# Mutating a nanobody against a bacterial transcriptional regulator

The target is the bacterial HTH-type Tn1549-like transcriptional regulator CTn2-Orf22.

Target sequence, possibly a single domain: MRAEMILKNRLKEERINFGISQKELAQLVGVSRQTINSIENEQFYPTTKLSLIICEVLEKRVEDVFYLCEMIEK

Starting nanobody binder, numbered sequentially rather than by an antibody scheme: QVQLVESGGGLVQAGGSLRLSCAASGFTYPIWIMAWFRRAPGKEREFVAAINADDGSAFYTDSVKGRFTISRDHAKNTVSLQMNSLRPEDTAVYYCATLTEGRFGYYWGQGTRVTVSA

Backbone model:
């Protein structure tokens, strides 16, 4: 049986380590603060383009910030 | 050929000031972000400040807000970092970095050393 995969992220942690607010990151990448907040709370899966742009700004590899987890193990 | 050339580093006493400069040349894609990062001895490189090349908005890590000012001379394609009220904790190699709209990843300068003595 193939496991169902979900997208998780460490965006909040990496943004805080970078030293900027949700609003500041949003301004840097060209989206609303609400979009950043929704991604951090896993209420919205970003596009591949937005994920890559965020990681470019934060100087992180995409796999260091966004990763897949199995939700169903049975 | 893309080049980032930093200058202005040196030794300064706590409470003093330094101004770093970075000249960017050889870019074929529009520069999106010009930034400064730093690496203190024994630590990982960390973000310091950035400026959006289009609208001039400036962004700072919390530990330098109010003390450091990033500015850009668009005509010369130069970014500067004015560092005031320097502390020993600001001791690091400071790197100029750029993001462009047509390529991925920061381009990096070679770094300029800043030493703040007590």

All structures and outcomes here are computed predictions, untested by experiment.

## CDR contacts around target L28 and V57

Is the F59L, F104Y, Y106T mutant worth pursuing for binding?

Result: No, it is predicted to bind far worse, so the starting design remains the template, the best design so far. In the template, binder F59 in CDR2 lies against target E24, Q27 and L28. In CDR3, binder F104 grazes target E56, while binder Y106 meets target E59 and hydrogen-bonds to the target's V57 backbone. The mutant cannot be placed reliably, perhaps because leucine and threonine cover less surface than the rings they replace.

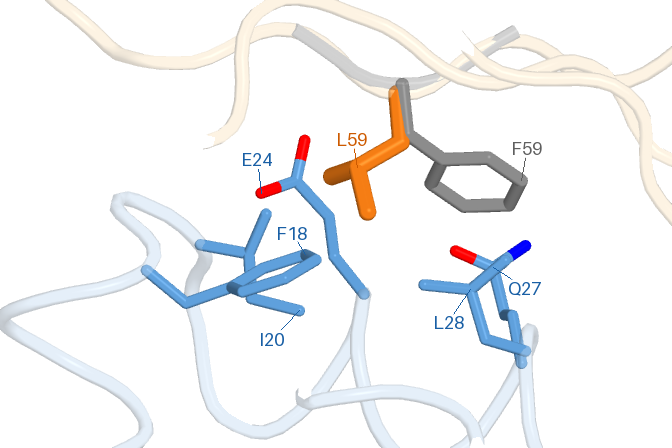
F59L overlaid on the template's pose near target F18, I20, E24, Q27 and L28, with the old side chain gray, the new one orange and target residues blue. Each close-up shows one of several predicted models, with close polar atoms joined by dashes; a bond that most other predictions lack is treated as absent in the text.

Does the I33W, L99W mutant hold on to the target more tightly?

Result: Seemingly yes; its predicted grip improves, and it becomes the template. Binder I33 in CDR1 only brushes target L28 and V57, whereas W33 rests on L28 and hydrogen-bonds to its backbone. Binder L99 in CDR3 contacts target E56 and V57, whereas W99 covers target F18 and V57 and hydrogen-bonds to the V57 backbone. Tryptophan probably suits these sites because it combines a broad nonpolar face with an NH donor, though neither mutation can be credited alone.

The pose also shifts. In the binder's framework, F37 reaches target I20, and R45 and F47 gain hydrogen bonds to the backbones of target F18 and G19, respectively. Binder F47 leaves target F18, and the salt bridges from binder R45 to target E59 and binder K65 to target E24 disappear.

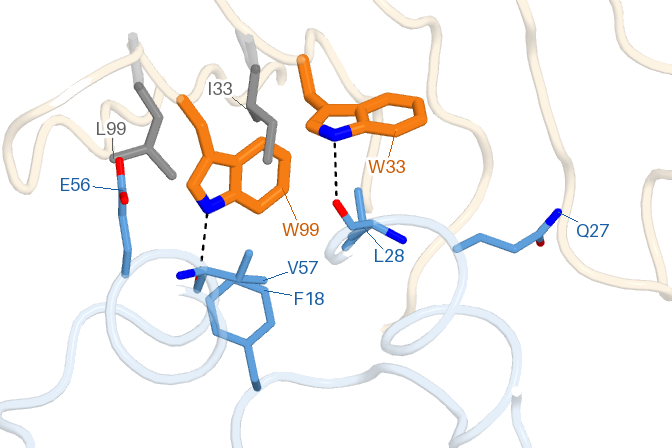
L99W and I33W beside target F18, Q27, L28, E56 and V57.

Do Y29F, W99L and T100V together rate as positive, negative or null for affinity?

Result: Negative, most likely; predicted affinity falls below the template's. Binder L99 only skims target E56 and V57, lacking tryptophan's packing and backbone hydrogen bond. That loss is the likeliest cause, since the other positions change little: binder residue 29 in CDR1 has no lasting contact either way, and binder residue 100 in CDR3 still grazes target E56.

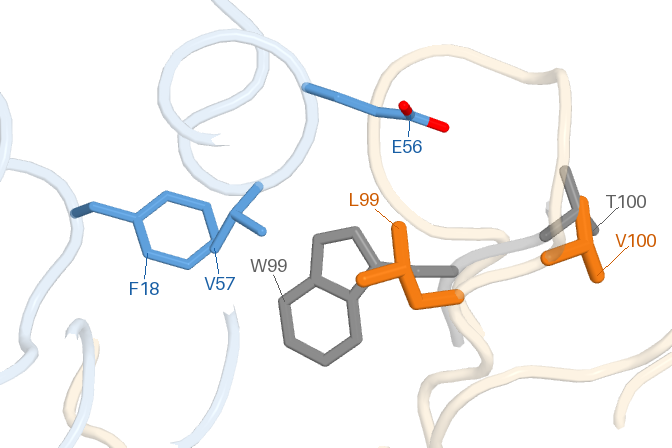
W99L and T100V near target F18, E56 and V57.

True or false: W33I, W99L and F104L make the nanobody a weaker binder?

Result: True, it is predicted to become far weaker. Reverting binder W33 and W99 removes the rings that cover target L28, F18 and V57 and bond to the target's backbone. Binder F104, which leans on target E56 in this template, also loses its ring. No dependable pose emerges, and the three effects cannot be separated.

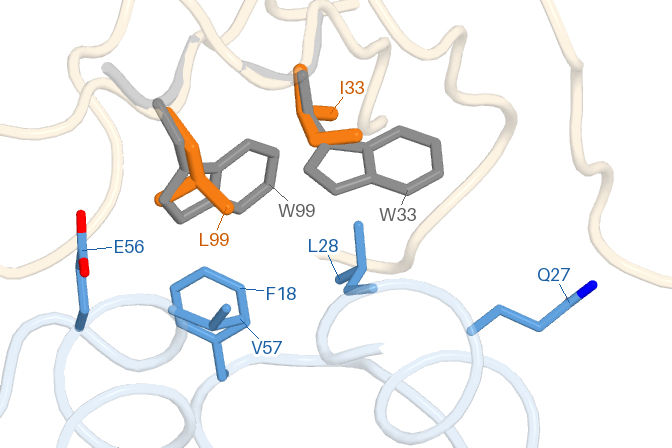
W99L and W33I superimposed on the template's pose, with target F18, Q27, L28, E56 and V57.

Is the pairing of W32Y and F104S harmful or helpful to the complex?

Result: Harmful, and severely so in the prediction. In the template, binder W32 in CDR1 sits against target V57, and binder F104 against target E56. Tyrosine offers a smaller ring and serine hardly any nonpolar surface, so reduced packing may explain why the mutant's placement is uncertain.

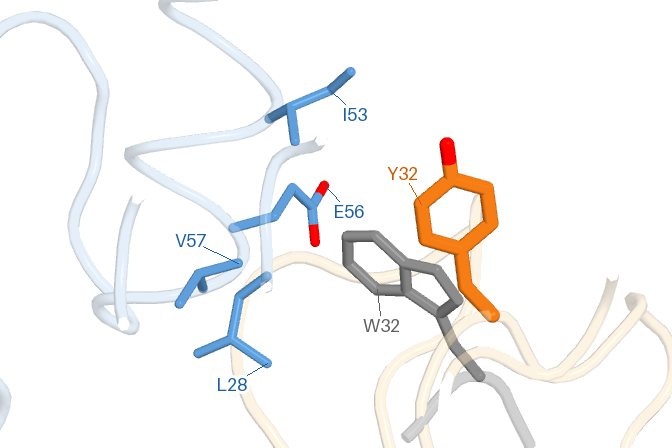
W32Y among target L28, I53, E56 and V57.

Is complex formation favored or disfavored by W99K, R103W and Y106W?

Result: Disfavored; modelled binding is weaker than the template's. Binder K99 only brushes target L28 and V57, giving up tryptophan's hold on target F18 and V57. In CDR3, binder R103W loses a faint contact with target E56, while Y106W trades target F18 and E59 for L28.

In the shifted pose, binder E44 and R45 form salt bridges with target K60 and E59, respectively. Binder W33 reaches target Q27 but loses its bond to the L28 backbone, binder W32 leaves target V57, and binder F37 leaves target I20. The new charge pairs apparently do not repay these losses.

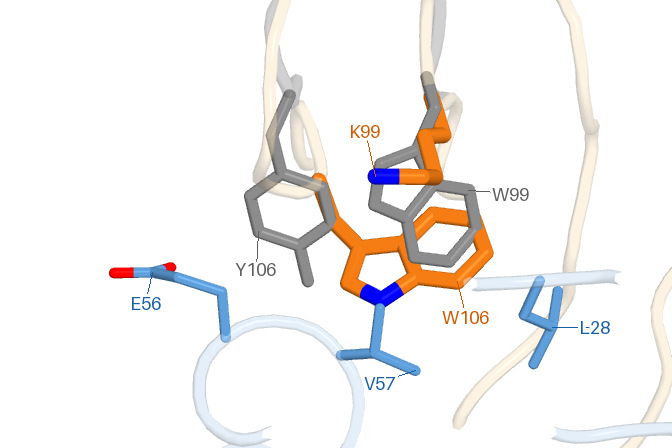
Y106W and W99K near target L28, E56 and V57, with the old binder overlaid on the new pose.

## The target's E24 to L28 patch and E56 to E59 stretch

Is the F59W, T100K, R103E mutant worth pursuing for binding?

Result: No, it is expected to bind far worse than the template. Binder F59 fits against target E24, Q27 and L28, and binder T100 and R103 lightly touch target E56. Tryptophan may fit the first patch poorly, and binder E103 may repel target E56, but there is no trustworthy pose in which to check either idea.

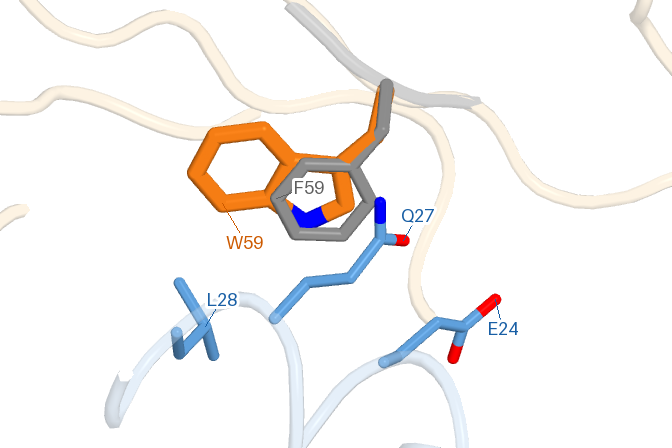
F59W placed on the template's pose beside target E24, Q27 and L28.

Does the W33A, F59H, R103T mutant grip the target more tightly?

Result: Seemingly not; its predicted grip loosens greatly. Binder W33 and F59 both contact target L28 in the template, while binder R103 merely skims target E56. Alanine cannot supply tryptophan's ring or side-chain hydrogen bond, and histidine is more polar than phenylalanine. Poorer cover of target L28 could explain the lack of a clear pose.

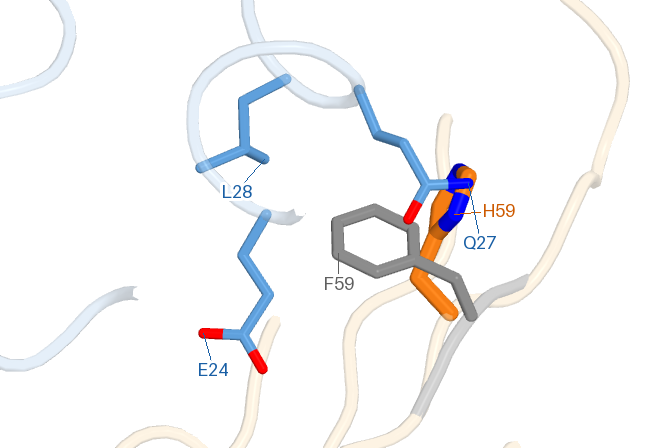
F59H overlaid on the template's pose, with target E24, Q27 and L28.

How do W32N, T100E and Y106N rate for affinity: positive, negative or null?

Result: Negative, most likely, with a large predicted loss. Small polar asparagines replace binder W32, which covers target V57, and binder Y106, which covers target F18 and E59. Binder T100E also adds a negative charge near target E56. Any of these could contribute to the mutant having no convincing pose.

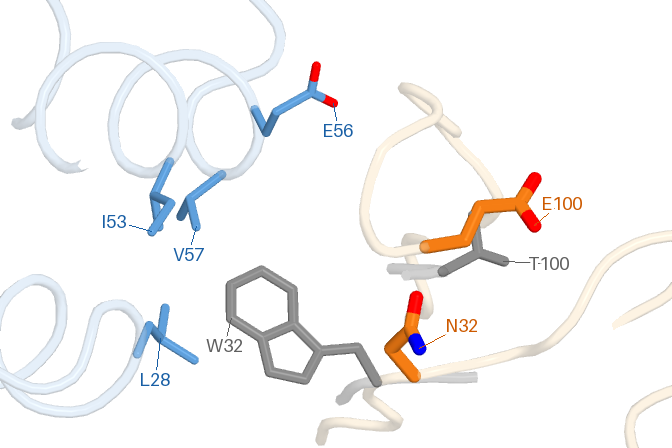
W32N and T100E beside target L28, I53, E56 and V57.

True or false: F59N and Y106D weaken binding to the target?

Result: True, computed binding becomes far weaker. The binder gives up the F59 ring on target E24, Q27 and L28 and the Y106 ring on target F18 and E59. The mutant's placement is unresolved, but short polar side chains would plausibly pack less well, and aspartate could repel target E59.

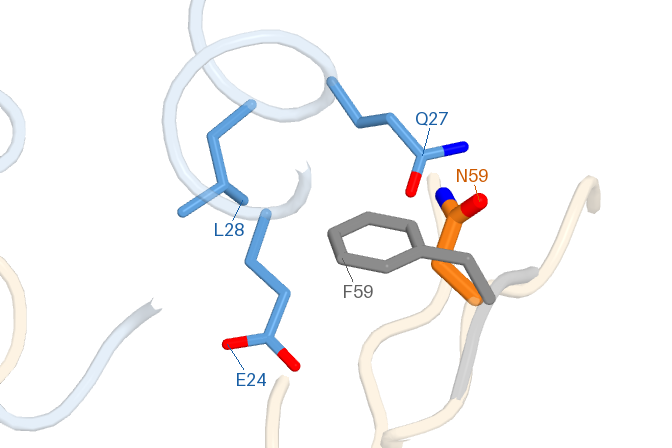
F59N superimposed on the template's pose near target E24, Q27 and L28.

Are F59M, G102F and R103K together harmful or helpful to the complex?

Result: Harmful, by a wide predicted margin. Methionine keeps binder position 59 nonpolar but offers no flat ring to target E24, Q27 and L28. Binder G102 and R103 only graze target E56, although replacing glycine with phenylalanine could reshape CDR3. Without a reliable pose, the cause stays open.

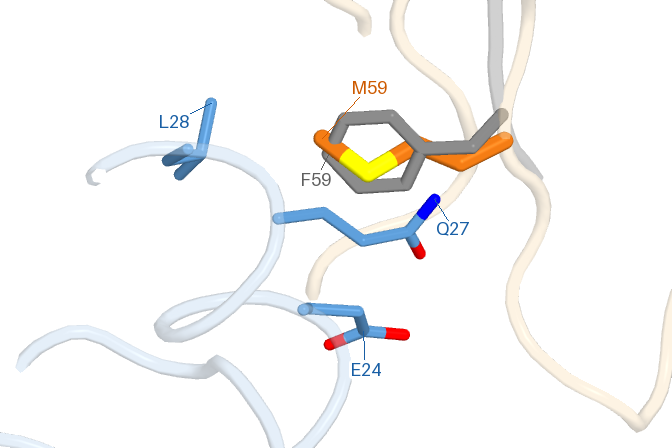
F59M beside target E24, Q27 and L28.

## CDR3 beside target E56

Is complex formation favored or disfavored by G102A and F104L?

Result: Disfavored, with far weaker predicted binding. In the template, binder G102 brushes target E56 and binder F104 presses against it. The mutant has no well-defined pose. A change in loop shape is possible, but these modest contacts do not explain so large a drop.

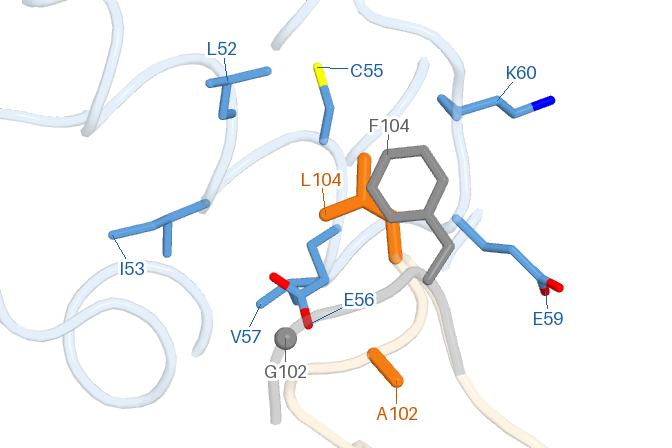
F104L and G102A placed on the template's pose, with target L52, I53, C55, E56, V57, E59 and K60.

Is the Y29G, G102M, F104R mutant worth pursuing for binding?

Result: Yes, it is predicted to bind far better and becomes the template, retaining W33 and W99. Binder R104 makes a backbone hydrogen bond with target E56 in place of phenylalanine's packing. Binder M102 only grazes target E56, as glycine does, and binder position 29 still has no lasting contact. Elsewhere, binder Y106 leaves target F18, while the binder's framework W108 settles against target F18 and E59 and hydrogen-bonds to E59.

Arginine's charge may suit this acidic stretch, though no salt bridge appears. The mutations may also let the loops rearrange and bring binder W108 into play. The gain belongs to all three as a set.

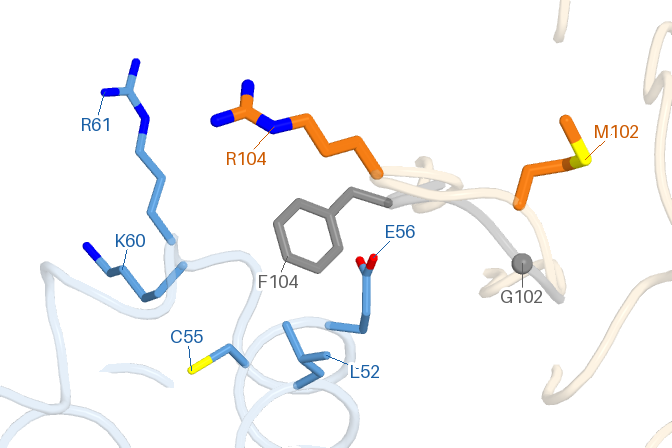
F104R and G102M near target L52, C55, E56, K60 and R61.

## The binder's aromatic contacts and their CDR3 neighbors

Does the F59R, G105H mutant hold on to the target more tightly?

Result: Seemingly not; its modelled grip is far looser than the new template's. Arginine at binder position 59 could in principle pair with target E24, but it sacrifices the ring lying across E24, Q27 and L28. Binder G105 in CDR3 scarcely meets target E56, and histidine there might strain the loop. The mutant cannot be positioned with confidence.

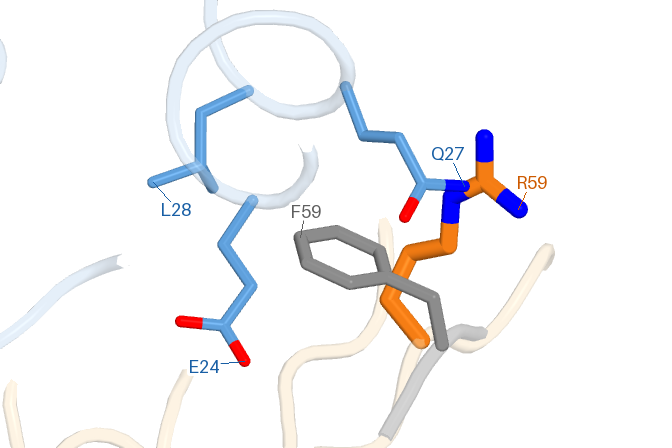
F59R overlaid on the template's pose beside target E24, Q27 and L28.

Do W33I and W99L rate as positive, negative or null for affinity?

Result: Negative, most likely, and the predicted loss is large. In the template, binder W33 rests on target L28 and bonds to its backbone, while binder W99 covers target F18 and V57 and bonds to the backbones of target E56 and V57. Isoleucine and leucine are smaller and lack side-chain donors, and no dependable pose remains. With nothing else mutated, this isolates the tryptophans' importance as a pair.

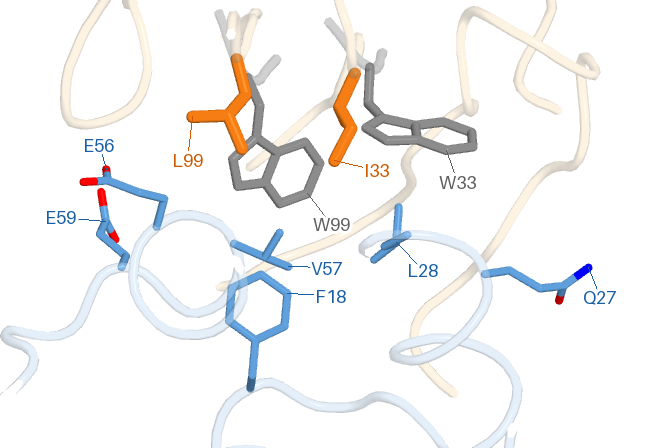
W99L and W33I among target F18, Q27, L28, E56, V57 and E59.

True or false: F59W, W99M and Y106A make the nanobody a weaker binder?

Result: True, it is expected to become far weaker. Methionine lacks the ring and NH that binder W99 presents around target V57, and alanine removes the ring that binder Y106 rests on target E59. Binder F59W adds bulk facing target E24, Q27 and L28. The pose is uncertain, and each change may contribute.

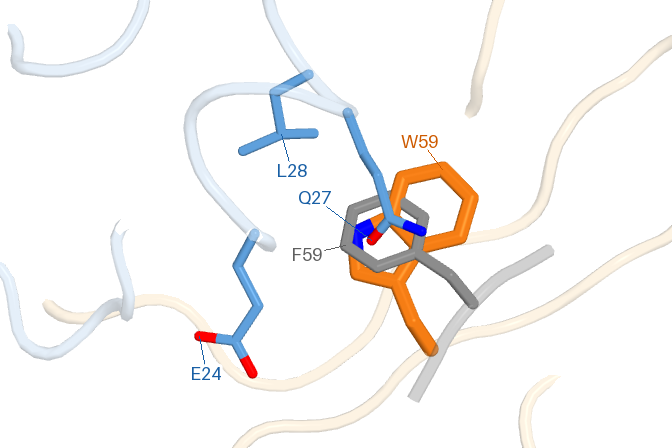
F59W near target E24, Q27 and L28.

Is the combination of F59W, R104Y and Y106F harmful or helpful to the complex?

Result: Harmful; predicted binding drops sharply, and the template stands. Binder F59W again enlarges the ring facing target E24, Q27 and L28. Binder R104Y removes a positive charge beside target E56, and binder Y106F removes the hydroxyl from a ring touching target E59. No credible pose results, suggesting that aromatic character alone is not enough.

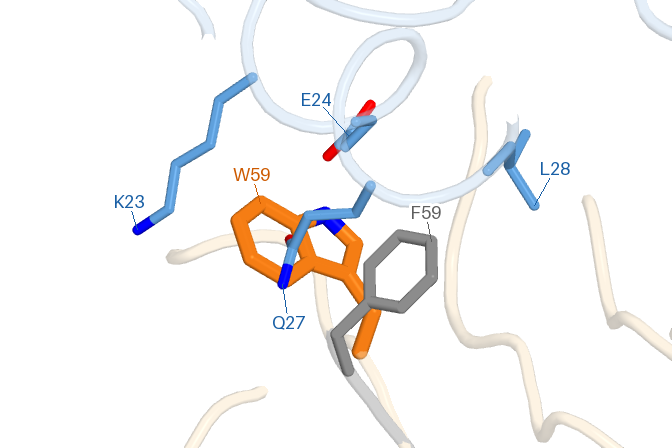
F59W superimposed on the template's pose, with target K23, E24, Q27 and L28.

## The whole interface

The best design overall carries Y29G, I33W, L99W, G102M and F104R. It is predicted to bind far better than the start, through a confidently modelled interface.

Final sequence: QVQLVESGGGLVQAGGSLRLSCAASGFTGPIWWMAWFRRAPGKEREFVAAINADDGSAFYTDSVKGRFTISRDHAKNTVSLQMNSLRPEDTAVYYCATWTEMRRGYYWGQGTRVTVSA

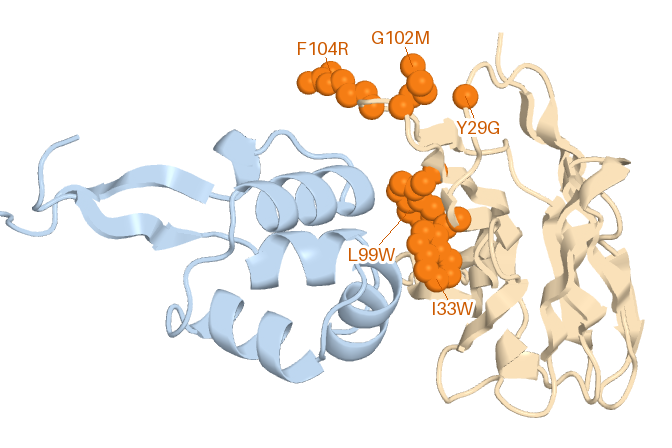
The final complex, with the target pale blue, the binder pale orange and side chains that differ from the start as orange spheres.

The predictions favor aromatic side chains that cover the target's nonpolar residues, supported by hydrogen bonds to its backbone. Tryptophans at binder positions 33 and 99 have the clearest support, together engaging target L28, F18, E56 and V57. Binder W32 on target I53 and V57, binder F59 on target E24, Q27 and L28, and binder Y106 on target E59 also look worth keeping. Every mutant replacing them fares worse, though always alongside other mutations.

Near target E56, the predictions favor binder R104, accompanied by G29 and M102. The binder's unmutated framework contributes too: F37, R45 and F47 engage the target's F18 to I20 stretch, T61 hydrogen-bonds to target E24, and W108 spans target F18 and E59.

The predictions argue against swapping the rings at binder positions 32, 33, 59, 99 and 106 for small or charged side chains, assuming that a larger ring fits better, or trading packing and backbone hydrogen bonds for salt bridges.